Q: How can a small helical protein cover a site where hydrophobic side chains lie among acidic and basic ones? That is the problem posed by this bacterial methylmalonyl-CoA epimerase, and the candidate is a 65-residue minibinder.

The target sequence is: MAEILHIDHIGIAVKDLKAAIAFYENVIGIKCTSVEEVPEQKVRVAFLPSGDAEVELLESTDPEGPIAKFIEKNGEGIQHVAYRVDDLEAKLAELKEAGVRLIDEKPRRGAGGADIAFLHPKGTFGHLVELCQRPGKLK

The starting binder is: SAAQLRRWLIMKLTMAILETDELERELRAASGGSESEEARKAFLDALEREKFEEAFAEFDRRLAQ

A: Two binder helices share the job, setting nonpolar residues against the target's F118, P66 and I103 and charged ones against its E36, R101 and K122. All structures and binding effects here are computer predictions, not measurements.

Q: The start is our working design. What does the first trial, E24Q, do to it?

A: The binder's E24, on helix 1, only grazes the target's K122. The replacement brings a large predicted loss, and the variant cannot be placed reliably. Losing attraction to the lysine may contribute, but so faint a contact hardly explains the size.

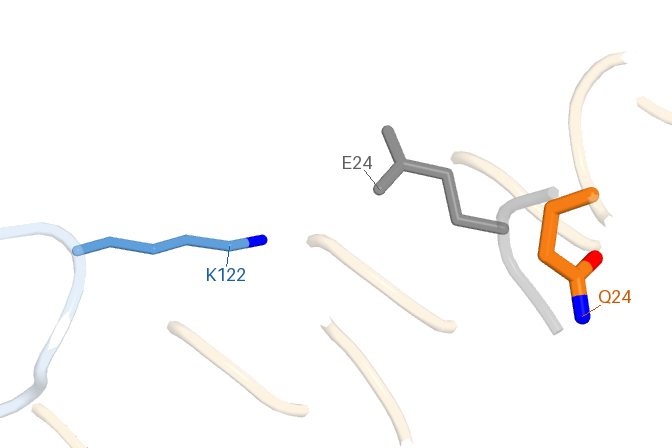
E24Q is overlaid on the earlier pose near target K122, with the old side chain gray, the new one orange and target residues blue. Dashes in these pictures mark polar contacts in a single prediction; some don't hold up in repeat predictions, and the text doesn't count them.

Q: What about L18I?

A: The binder's L18 rests against the target's K69 and F70. Predicted affinity is far lower with isoleucine, and no dependable pose emerges. Branching next to the backbone may fit this spot, and the helix, less well.

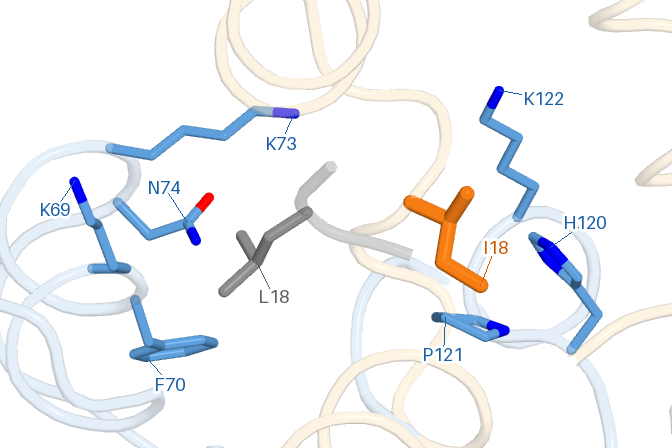
L18I is overlaid on the earlier pose beside target K69, F70 and K73.

Q: And L13P?

A: L13 lies against the target's F118. The variant is a much poorer predicted binder, with no clear placement. Proline lacks a backbone amide hydrogen, so it probably distorts helix 1 in the middle of the interface.

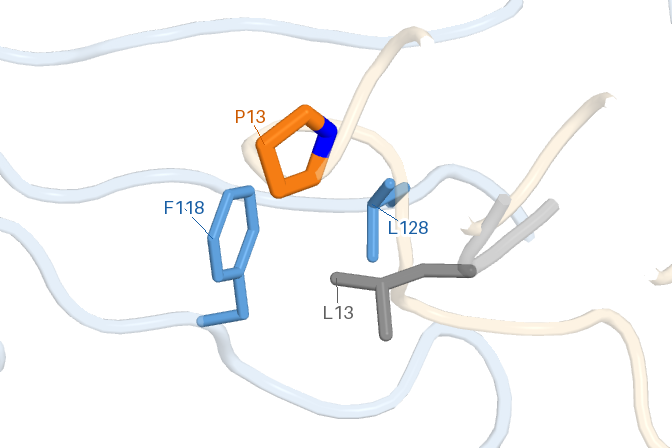
L13P is superimposed on the earlier pose near target F118 and L128.

Q: How do I10Y and E24G fare together?

A: I10 touches the target's H80 and F118, while E24 brushes its K122. The pair scores far below the working design and leaves the pose uncertain. Tyrosine might crowd the site and glycine might loosen the helix, but their effects cannot be separated.

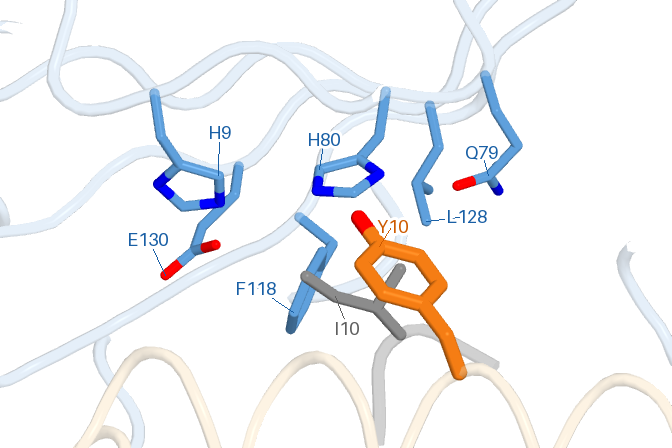
I10Y is overlaid on the earlier pose among target H9, H80, F118 and L128.

Q: What happens with A2L?

A: The binder's A2 sits against the target's A111. Leucine is computed to be strongly unfavorable, and no trustworthy complex results. There may be room for only a small side chain.

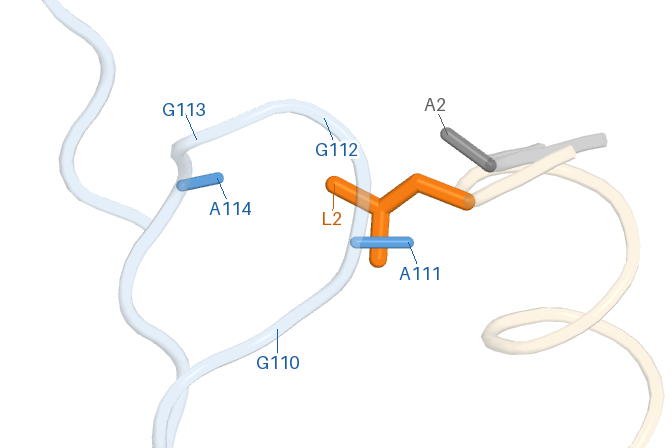
A2L is superimposed on the earlier pose beside target G110, A111 and G112.

Q: And M15F with D60S?

A: M15 lies on the target's G65 and P66, and D60, on helix 2, forms a salt bridge with its R108. The predicted loss is large, and the binding mode is unresolved. A rigid ring may fit poorly and serine cannot keep the charge pair; either or both could be responsible.

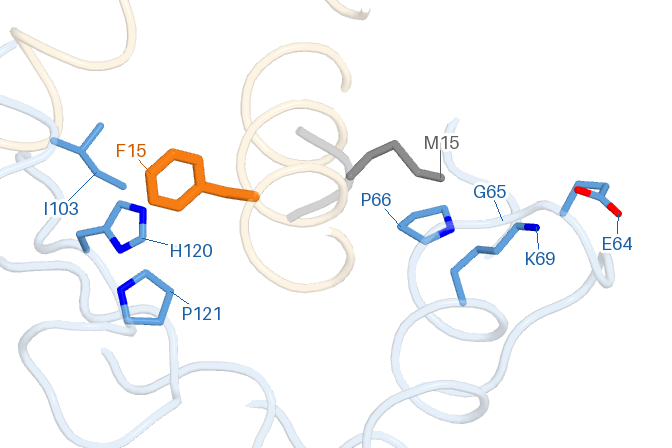
M15F is overlaid on the earlier pose near target G65, P66 and K69.

Q: What does F56Y do?

A: F56, on helix 2, nestles against the target's I103, D104 and R108. Tyrosine gives a predicted gain and enters the working design. It hydrogen-bonds to D104 and touches the target's D104, R108 and F118, while R108 switches its salt bridge from the binder's D60 to E53. The hydroxyl probably helps by giving the aspartate a partner while the ring keeps its packing role.

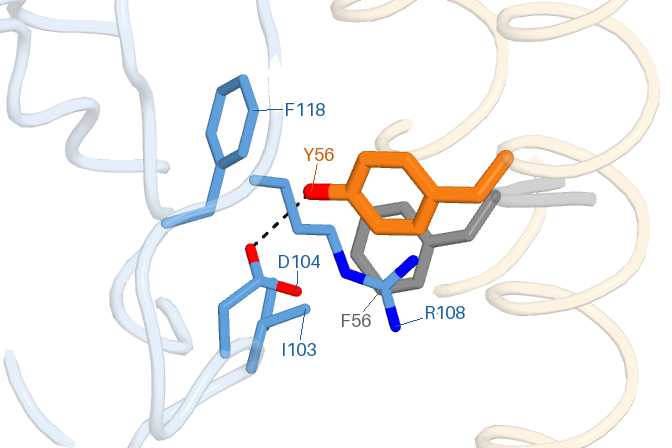
F56Y is shown with target I103, D104, R108 and F118.

Q: What comes of L9A with L63G?

A: L9 meets the target's F118, and L63, near the end of helix 2, covers its R109, G110 and A111. Predicted affinity is much lower than for the working design. A9 still reaches F118, but G63 only skims G110 and A111. Lost nonpolar surface and a floppier helix end are plausible causes, though neither replacement is isolated.

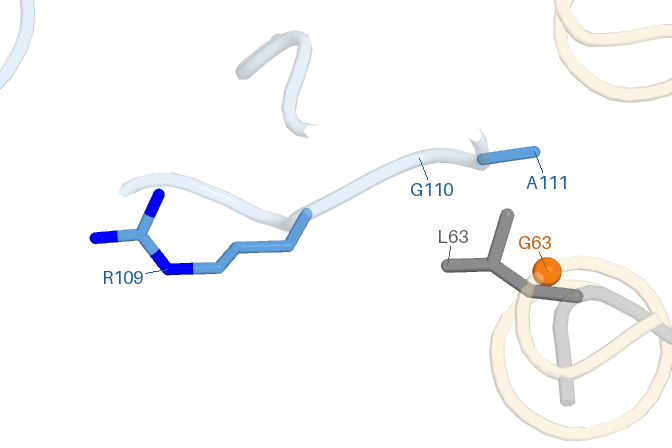
L63G is shown beside target R109, G110 and A111.

Q: How about A3R with A55V?

A: Neither A3, on helix 1, nor A55, on helix 2, has a lasting target contact. The pair scores above the working design, and both are carried forward. R3 lies against the target's F47, taking over from the binder's R7, and the binder's Q4 gains a hydrogen bond to the target's E36. V55 makes no steady contact. Arginine's reach seems the likelier explanation, but a contribution from valine cannot be excluded.

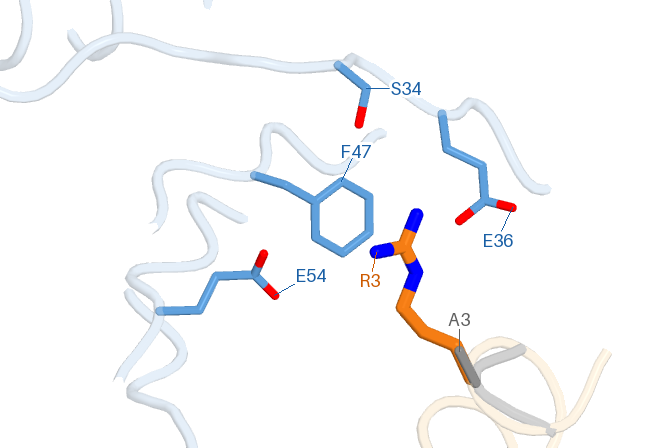
A3R is shown with target S34, E36, F47 and E54.

Q: What is the effect of M15Q?

A: M15 now touches the target's G65, P66 and K69. Predicted affinity is about the same, so methionine stays. Q15 only grazes the target's Q41 and P66, while the target's E36 trades its hydrogen bond with Q4 for a salt bridge with R3. Methionine's packing may be dispensable, or these shifts may compensate.

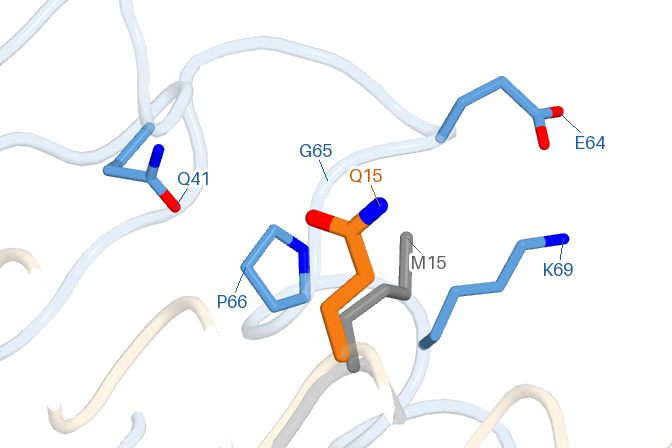
M15Q is shown near target Q41, G65, P66 and K69.

Q: And the charge reversal E54K?

A: E54, on helix 2, has no persistent partner on the target. The replacement is computed to be neutral and is not kept. Lysine finds no partner either, which probably explains the indifference.

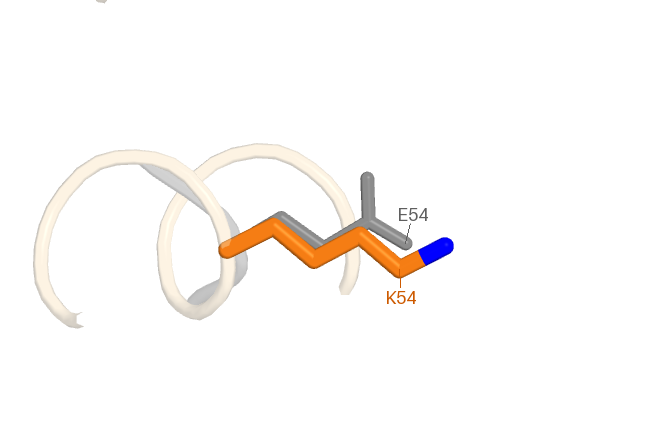
E54K is shown with no target residue near enough to draw.

Q: What does Q4K change?

A: Q4 touches and hydrogen-bonds to the target's E36, with a backbone hydrogen bond to its Q41. The variant scores level with the working design, which keeps glutamine. K4 retains the backbone bond and forms a salt bridge with E36, apparently exchanging one polar interaction for another of similar worth.

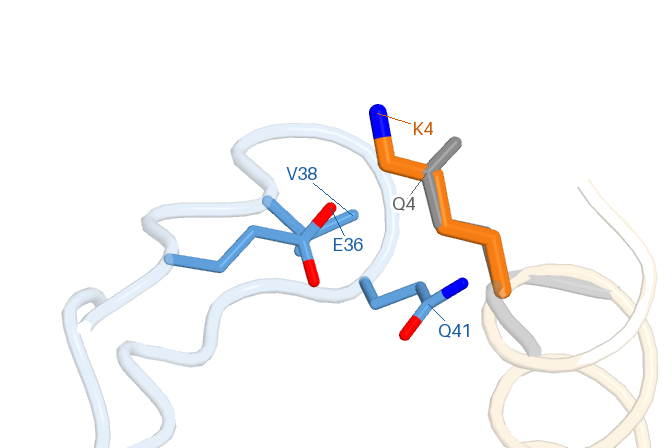
Q4K is shown with target E36, V38 and Q41.

Q: How does F52L compare?

A: F52, on helix 2, leans on the target's I103. There is no clear predicted gain or loss, and phenylalanine remains. Leucine touches I103 too, suggesting that this contact needs no aromatic ring.

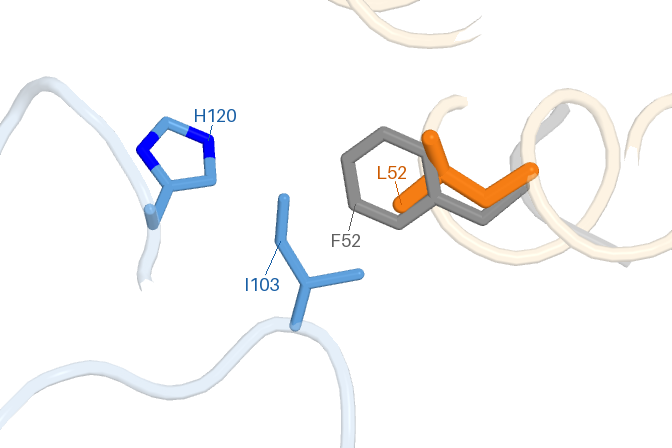
F52L is shown beside target I103 and H120.

Q: And D60Y?

A: In the current working design, D60 again pairs with the target's R108. Predicted affinity hardly moves, so aspartate stays. Y60 lies on the target's R109 and hydrogen-bonds to its backbone, while the binder's L63 loses touch with the target's G110. The new contacts may roughly repay those given up.

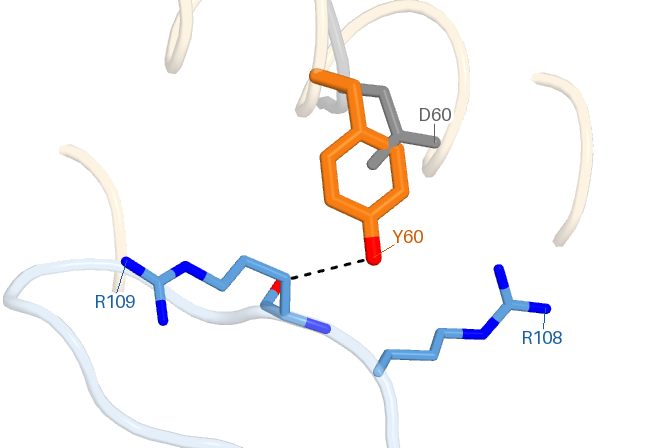
D60Y is shown with target R108 and R109.

Q: What if Q4K and M15Q are combined?

A: Q4 engages the target's E36 and Q41, and M15 its G65, P66 and K69. This variant is about as good a predicted binder and is not adopted. K4 merely brushes E36, and Q15 barely reaches P66. The binder's R6 gains a salt bridge with the target's E56 and loses its closeness to the like-charged R84, which might offset the thinner contacts.

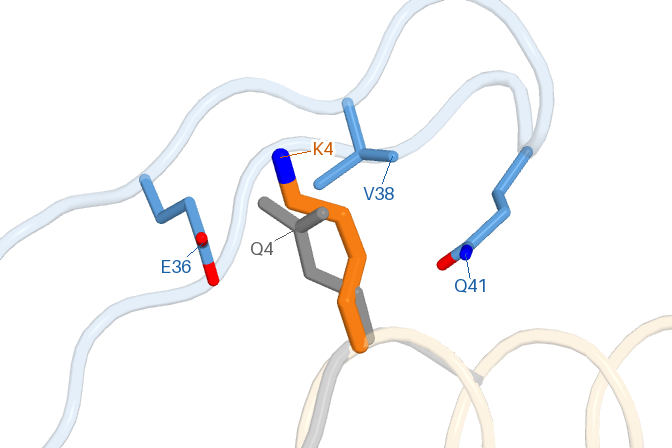
Q4K, from the paired replacement, is shown near target E36, V38 and Q41.

Q: What about R3N with D21Y?

A: R3 rests on the target's F47, and D21, on helix 1, forms salt bridges with its K73 and K122. The pair is computed to be unfavorable and is dropped. N3 has no steady contact, while Y21 lies against the target's K73, H120 and K122 without balancing the lysines' charge. Either the shorter reach or the missing carboxylate could account for the loss.

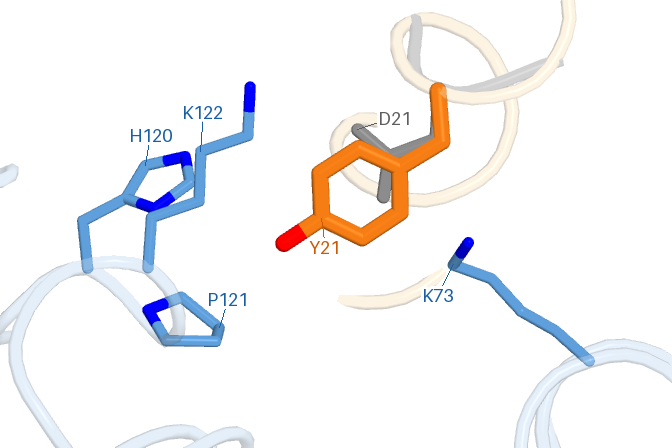
D21Y is shown among target K73, H120, P121 and K122.

Q: And L13V?

A: L13 still contacts the target's F118. Valine leaves predicted affinity essentially unchanged, and leucine is retained. V13 touches both F118 and the target's L128. A smaller nonpolar residue seems sufficient, which supports the idea that proline's trouble here lies in the backbone.

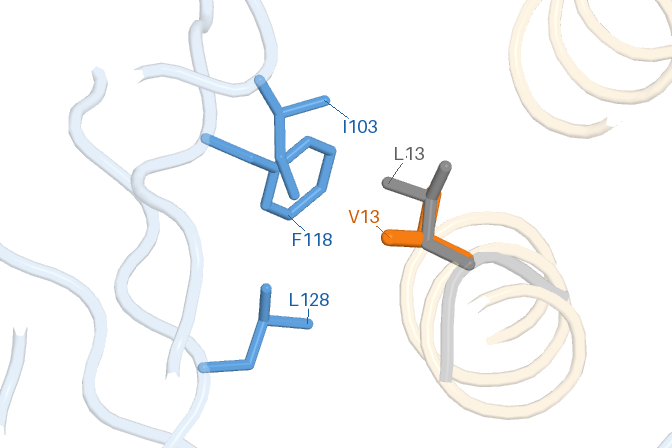
L13V is shown with target I103, F118 and L128.

Q: Which design comes out best overall?

A: The one carrying A3R, A55V and F56Y. It is a far better predicted binder than the start, with a confidently modelled interface.

Its sequence is: SARQLRRWLIMKLTMAILETDELERELRAASGGSESEEARKAFLDALEREKFEEVYAEFDRRLAQ

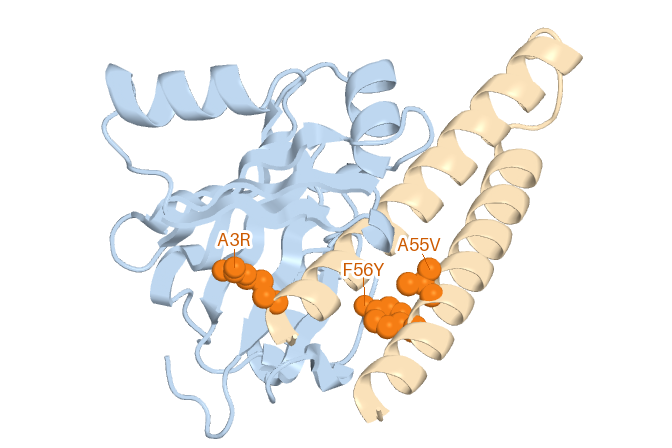
The final complex shows the target in pale blue, the binder in pale orange, and the A3R, A55V and F56Y side chains as orange spheres.

Q: So what does this target want from a binder?

A: The predictions favor an unbroken helix 1 with a nonpolar face: L9, I10 and L13 on the target's F118, and M11, M15 and L18 around its P66. Complementary charges border that face. The binder's R6 and R7 meet the target's D8, E130 and E36, while its acidic D21 and E24 meet the patch formed by K73 and K122. Arginine at position 3, reaching the target's F47, is favored at least alongside V55.

On helix 2, they favor tyrosine at 56 for its ring and its hydrogen bond to the target's D104. The modelled interface also has a nonpolar residue at 52, acids at 45 and 48 facing the target's R101, and L63 covering its R109 to A111.

The binder has some freedom, since Q4K, L13V, M15Q, F52L, E54K and D60Y are each computed to be neutral. The predictions argue against leucine at 2, proline at 13, isoleucine at 18 and glutamine at 24. With less certainty, because these come only in pairs, they also discourage aromatic rings at 10, 15 and 21 and trimming the leucines at 9 and 63.